Biochemist: The target is a universal stress protein family member from Ilumatobacter, possibly just one domain of it. We start with an 87-residue minibinder.

Target: MNTPTPSTEPTATSTDRATVVLVDPTSPDGETSLDALHDADRHVLIVVLTSGRACNALRNRAHDQGVSVTSAAWSYLEEVALRVSRSGRVVGTIVASGPDAAYELISVVAEHPCERIVLPASTARIDRMLPRRLTRQTPVVVETAAFASA

Starting binder: REELEDRLKEFELKFRSDEDDDRTYTLKASANGIEYEITIDFEKFRIKIIRLDLENGAPVFESYVRFGDFEDLLDFFADFLRKLRKE

In silico complex, binder last:
Amino acid sequence: MNTPTPSTEPTATSTDRATVVLVDPTSPDGETSLDALHDADRHVLIVVLTSGRACNALRNRAHDQGVSVTSAAWSYLEEVALRVSRSGRVVGTIVASGPDAAYELISVVAEHPCERIVLPASTARIDRMLPRRLTRQTPVVVETAAFASA
Amino acid sequence: REELEDRLKEFELKFRSDEDDDRTYTLKASANGIEYEITIDFEKFRIKIIRLDLENGAPVFESYVRFGDFEDLLDFFADFLRKLRKE
């Protein structure tokens, strides 16, 4: 099946298109997607999901801080964003509350100029089929981070 | 919308609202040298938070929060406003 390449117009900078990075606060391997960033990834959007298994870690954080789960997710992403921004990257964050990881990420890349999605090594804990679902439904390059070396 | 405004008045915080578009509501707040510009999109049920570190000239962070229901949005805002009042 020959599909036309989506039309892209060159921009003044390649940094206008973001790398979307999914993080999973439940697992120590949930931030491996951040380790997969290249020096060329100058605009990063960090996404956390409040549904599913990530919800338990965020619920514990929310309890400890005396806030809602969504507020705990937001504060977690602020900490991550500060770490990532120290490399000079432009960083944004997204807290997504929908039950379906694929739909949330598809919505993110539909609304934000994006060239690739990086998933954490622990992606199977979220949705074993997530890389396939994303690849079928977006033209965006999808990659899954490697586990950290022992 | 009007329930959100009533909840905001309960906290008695100073806000400026932008009435250019009745689908969005823009608020400004500040604490500890950081200015927050908050845009609430009632059509998409989203909040955009822009954080400006005026003291150090640090990069602007843009945060987006996508809510599944209105109660979660209200709880988030209550938590955020309490954080500002503790400052």
């Amino acid at each position: 099946m020959n599909t036309p390449t989506p039309s892209t117009e060159p921009t003044a900078t390649s940094t206008d298109r973001a790398t979307v990075v999914l993080v999973d606060p439940t697992s120590p391997d949930g931030e491996t997607s951040l380790d997969a960033l290249h020096d060329a990834d100058r605009h990063v959007l960090i996404v956390v999901l409040t549904s599913g298994r990530a919800c338990n870690a965020l619920r514990n954080r929310a309890h400890d801080q005396g806030v809602s789960v969504t507020s705990a997710a937001w504060s977690y992403l602020e900490e991550v964003a500060l770490r990532v921004s120290r490399s000079g990257r432009v960083v944004g964050t997204i807290v997504a509350s929908g039950p379906d990881a694929a739909y949330e990420l598809i919505s993110v890349v539909a609304e934000h100029p994006c060239e690739r999605i990086v998933l954490p090594a622990s992606t199977a804990r979220i949705d074993r089929m997530l890389p396939r679902r994303l690849t079928r439904q977006t033209p965006v390059v999808v990659e899954t981070a490697a586990f950290a070396s022992a | 919308r009007e329930e959100l405004e009533d909840r905001l008045k309960e906290f008695e915080l100073k806000f400026r609202s932008d009435e250019d578009d009745d689908r969005t509501y823009t608020l400004k707040a500040s604490a500890n040298g950081i200015e927050y510009e908050i845009t609430i999109d009632f059509e998409k049920f989203r909040i955009k938070i822009i954080r400006l570190d005026l003291e150090n000239g640090a990069p602007v962070f843009e945060s987006y929060v996508r809510f599944g229901d209105f109660e979660d949005l209200l709880d988030f805002f209550a938590d955020f406003l309490r954080k500002l009042r503790k400052e």

Where is the site?

Structural biologist: The binder's fifth strand pairs with the target strand around T93 and V95, while its second helix lies against the target helix bearing T70, S71 and W74. All structures and effects here are model predictions, plausible but unverified by measurement. Each variant is compared with the template, the best design so far.

Biochemist: Binder F76, in the second helix, rests on target T70, S71 and W74. Would F76L be a stronger or weaker candidate?

Structural biologist: Much weaker, the model predicts, and it finds no reliable placement for the binder. Leucine probably cannot fill the space of the flat aromatic ring.

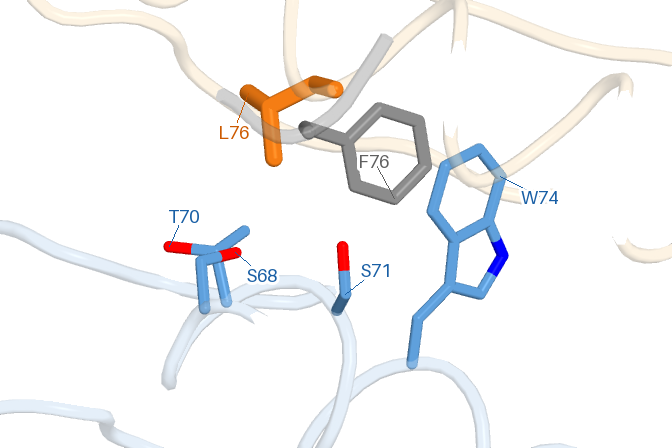
F76L near target T70, S71 and W74, with the old side chain gray, the new one orange and target residues blue. Dashes in these pictures mark polar contacts in a single prediction; the text follows the consensus of the predictions, so the two can differ.

Biochemist: Binder R66 hydrogen-bonds to target V95, S97 and S107 and forms salt bridges with E104 and E111. What's the verdict on R66K?

Structural biologist: Neutral, with predicted binding about unchanged. Lysine keeps the backbone bonds to V95 and S97 and the E104 bridge, which may be enough.

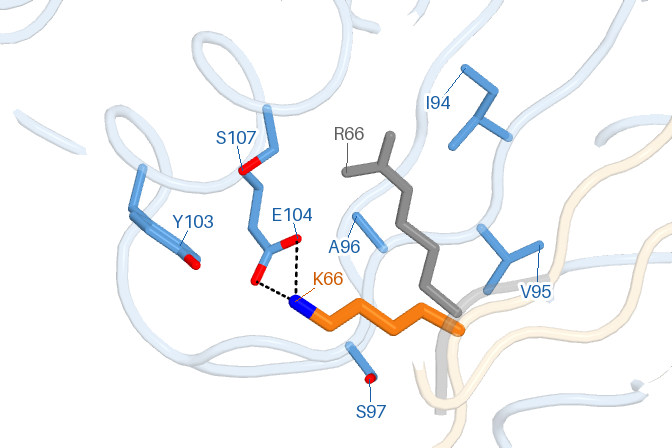
R66K near target V95, S97 and E104.

Biochemist: Should I expect a boost from R66K with I38A and E62V? Binder I38 has no steady target contact, and E62 pairs with target T93 through its backbone.

Structural biologist: No, expect little change. Valine preserves the pairing. Lysine now lacks salt bridges, but binder Y36 and V65 gain packing on target W74, perhaps compensating.

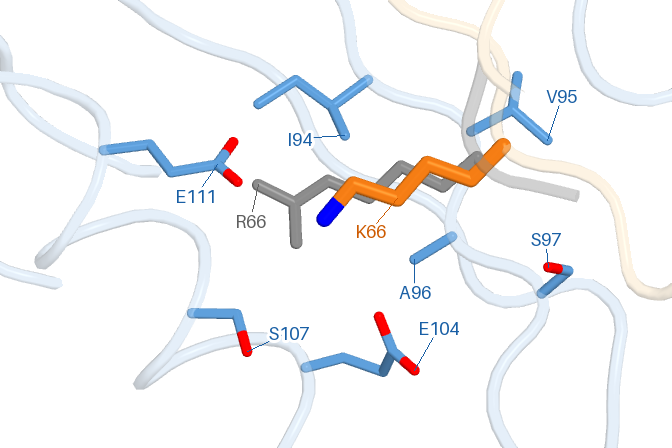
R66K near target V95, S97, E104 and E111.

Biochemist: Binder P59 sits in a loop without steady target contact. Is P59N stronger or weaker?

Structural biologist: Stronger, by prediction, and it becomes the template. Asparagine makes no steady contact either, so contacts don't explain the gain. Removing proline may let the loop relax before the pairing strand.

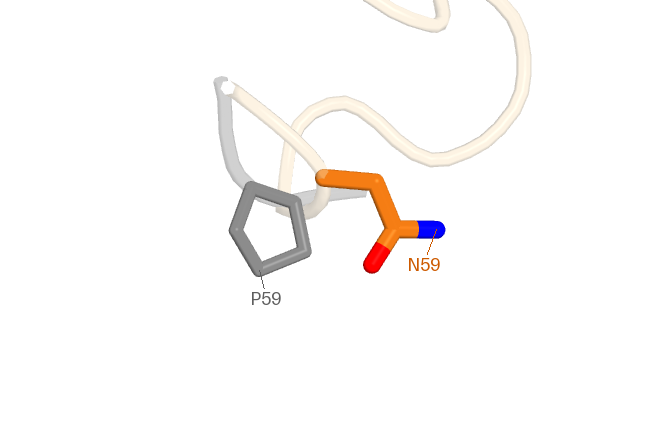
P59N, with no target residue close enough to draw.

Biochemist: Binder F67 touches target T70, F80 touches W74, and F76 touches both. Your verdict on F67W, F76M and F80Y together?

Structural biologist: Strongly unfavourable for predicted binding, with no credible arrangement of the complex. Losing the F76 ring is a suspect, but the replacements can't be separated.

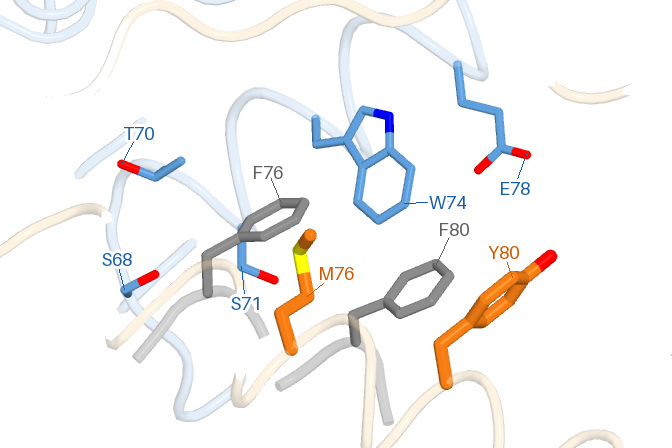
F76M and F80Y near target T70, S71, W74 and E78.

Biochemist: Binder D79, on the second helix, hydrogen-bonds to target S68 and S71 and packs against V67. Should D79W boost binding?

Structural biologist: No, expect a steep decline. The model cannot dock it convincingly. A small carboxylate suits those serines, whereas tryptophan cannot accept their hydrogen bonds and probably crowds them.

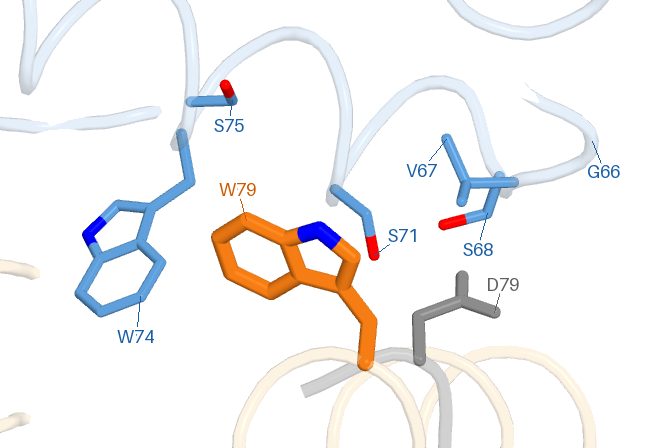
D79W near target V67, S68 and S71.

Biochemist: Binder I47 has no steady target contact, V60 grazes target V91, and F61 now lies on A81, L82 and S85. Is I47A with V60N and F61I stronger or weaker?

Structural biologist: Stronger in the model, so all three join P59N in the template. Isoleucine keeps the A81 and L82 contacts. Binder R51 gains a salt bridge to target E78, N59 reaches L82, and R66 reaches A96. Smaller side chains may let the surfaces settle together, though no single replacement can be credited.

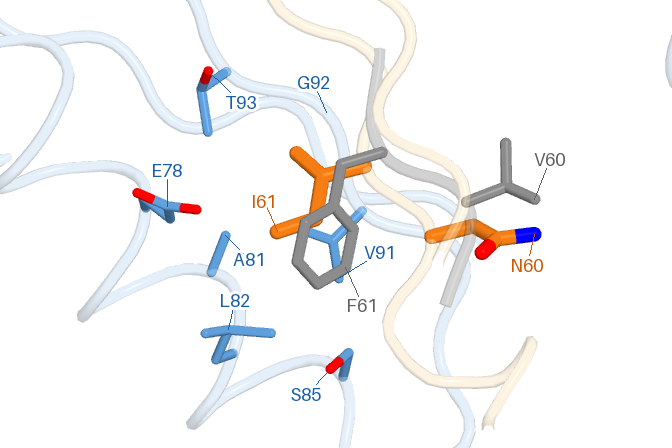
F61I and V60N near target A81, L82, S85 and V91.

Biochemist: Binder Y64 pairs with target T93 and V95 and leans on I94 and H112. The verdict on Y64F?

Structural biologist: Neutral for computed binding. Every contact survives, suggesting the hydroxyl is dispensable.

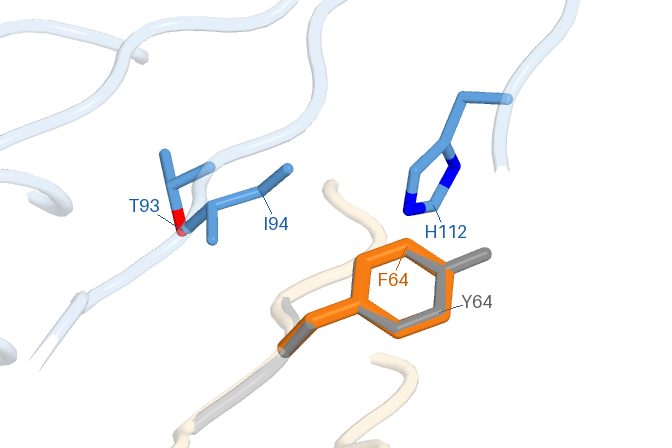
Y64F near target T93, I94 and H112.

Biochemist: Should I expect a boost from R7I, R66K and R82K? Of these binder arginines, only R66 steadily engages the target, including its E104 and E111.

Structural biologist: No, expect about the same. Lysine 66 keeps its backbone bonds and the E104 bridge, again apparently an adequate substitute. The other replacements make no steady contact. The template stays.

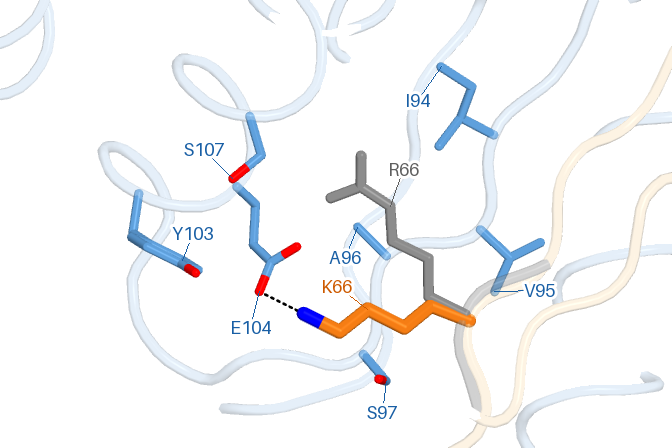
R66K near target V95, S97 and E104.

Biochemist: Now E62G, F67A and F76M, where the binder meets target T93, T70 and the T70–W74 patch respectively. Stronger or weaker?

Structural biologist: Far weaker, the prediction says. Glycine still pairs with T93, but alanine loses T70, methionine loses S71, and binder I61 shifts from target A81 and L82 to H43 and V90. Removing two rings and making the strand more flexible may unseat the binder.

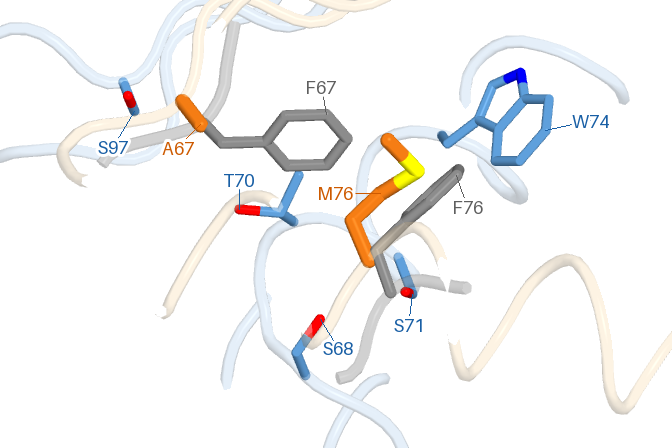
F76M and F67A near target T70, S71, W74 and S97.

Biochemist: Binder K83 forms a salt bridge with target E78. What's the verdict on K83H?

Structural biologist: Neutral; modelled binding hardly moves. Histidine loses the bridge, which may matter little because binder R51 also pairs with E78.

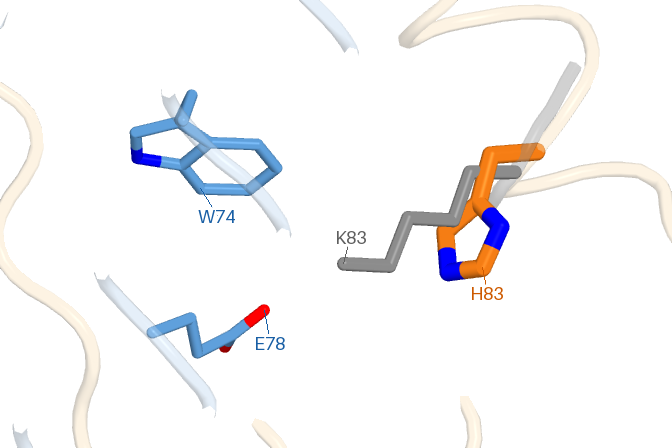
K83H near target W74 and E78.

Biochemist: Binder R51 and R66 pair with target glutamates, and D79 with target serines. Should R51M, R66F and D79R together boost binding?

Structural biologist: No, expect a decline. Methionine packs on target W74 and E78, phenylalanine on I94, and arginine on V67, but the old side chains' salt bridges and hydrogen bonds vanish, as does binder R46's bridge to target E111. New contacts, including some with target R86, apparently don't compensate.

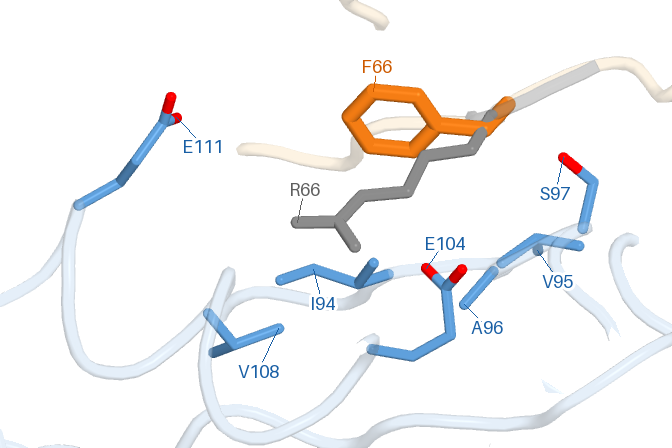
R66F near target I94, V95, E104 and E111.

Biochemist: Binder R46 bridges to target E111, E62 pairs with T93, and F76 covers the patch by W74. Is R46Q with E62D and F76Q stronger or weaker?

Structural biologist: Predicted to be much weaker, with no trustworthy binding geometry. Polar glutamine is probably a poor stand-in for the ring, though the lost charge at 46 and aspartate's low strand preference could contribute.

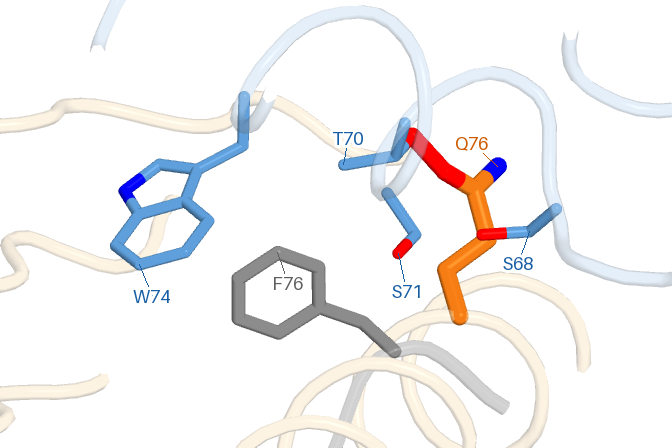
F76Q near target T70, S71 and W74.

Biochemist: And the verdict on E62T alone, at that backbone pairing with target T93?

Structural biologist: Neutral, with similar predicted binding. The pairing persists, presumably because it doesn't involve the side chain and threonine suits strands.

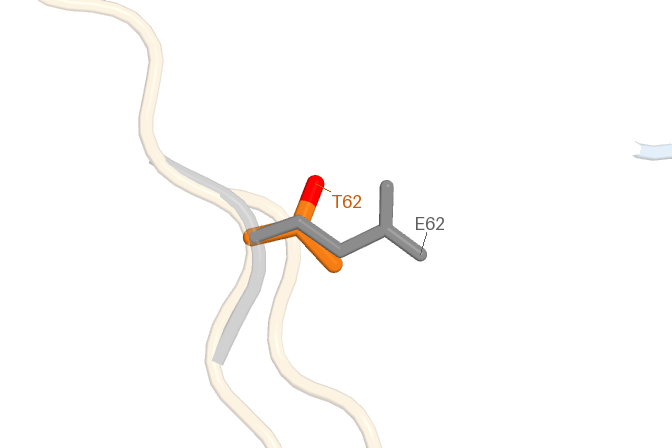
E62T, with no target residue close enough to draw.

Biochemist: On the current template, binder F76 still touches target T70, S71 and W74. Should F76L boost binding here?

Structural biologist: No, expect a clear decline, though milder than before. The binder now docks, with leucine touching T70 and W74 but missing S71. That fits the idea that the ring covers this patch more fully.

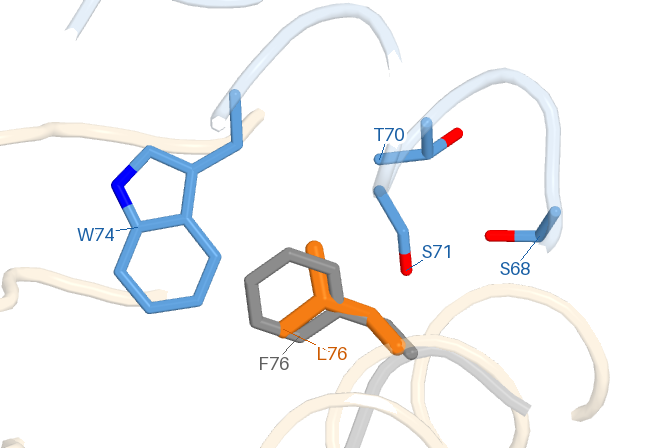
F76L near target T70, S71 and W74.

Biochemist: Binder N60, in the loop, only brushes target V91. Is N60L stronger or weaker?

Structural biologist: Neither; it looks equivalent in the model. Leucine is just as peripheral, and binder N59 loses its contact with target L82 at no evident cost.

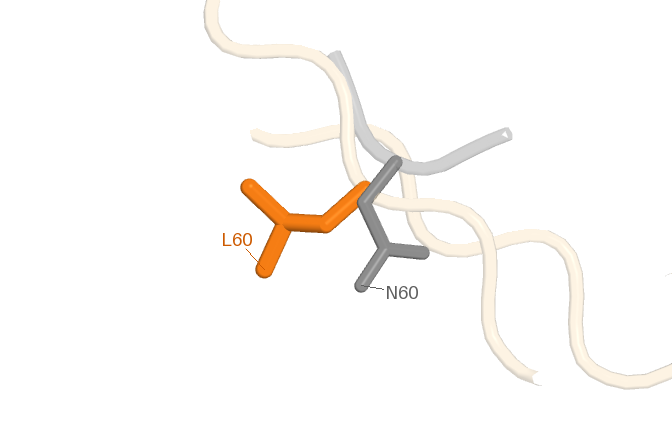
N60L, with no target residue close enough to draw.

Biochemist: Binder E62 pairs with target T93, R66 reaches E104 and E111, and F80 rests on W74. The verdict on E62F, R66N and F80Y?

Structural biologist: Unfavourable, with weaker predicted binding. The T93 pairing holds, but asparagine retains only hydrogen bonds to target V95, and tyrosine leaves W74. Either loss could contribute.

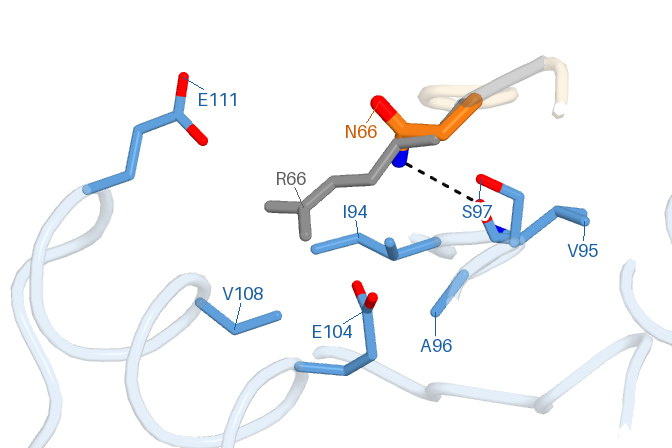
R66N near target V95, E104 and E111.

Biochemist: Which design comes out best overall?

Structural biologist: The template carrying I47A, P59N, V60N and F61I. It is predicted to bind far better than the start, with a confidently modelled interface.

Final binder: REELEDRLKEFELKFRSDEDDDRTYTLKASANGIEYEITIDFEKFRAKIIRLDLENGANNIESYVRFGDFEDLLDFFADFLRKLRKE

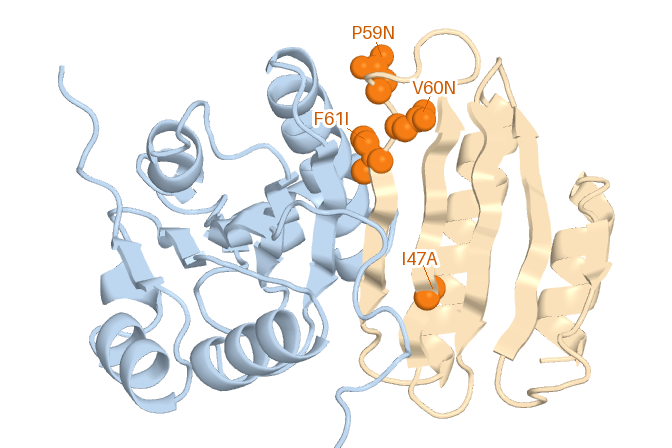
The final complex, with the target pale blue, the binder pale orange and side chains that differ from the start as orange spheres.

Biochemist: So what does this target want from a binder?

Structural biologist: The predictions favour a strand, binder positions 62 to 66, paired with the target backbone at T93 and V95, beside a helix that covers target W74. On the binder, they favour phenylalanine at 76 and aspartate at 79, facing the target serines. Position 66 suits arginine or lysine near the target glutamates, and 64 takes tyrosine or phenylalanine. Asparagine beats proline at 59, and isoleucine at 61 fits against target A81 and L82, though it only appears alongside other changes.

Binder positions 60, 62 and 83 tolerate some variation. Avoid removing the ring at 76 or putting a bulky residue at 79, and be wary of an uncharged 66 or tyrosine at 80, which appear only in combinations predicted to bind more weakly.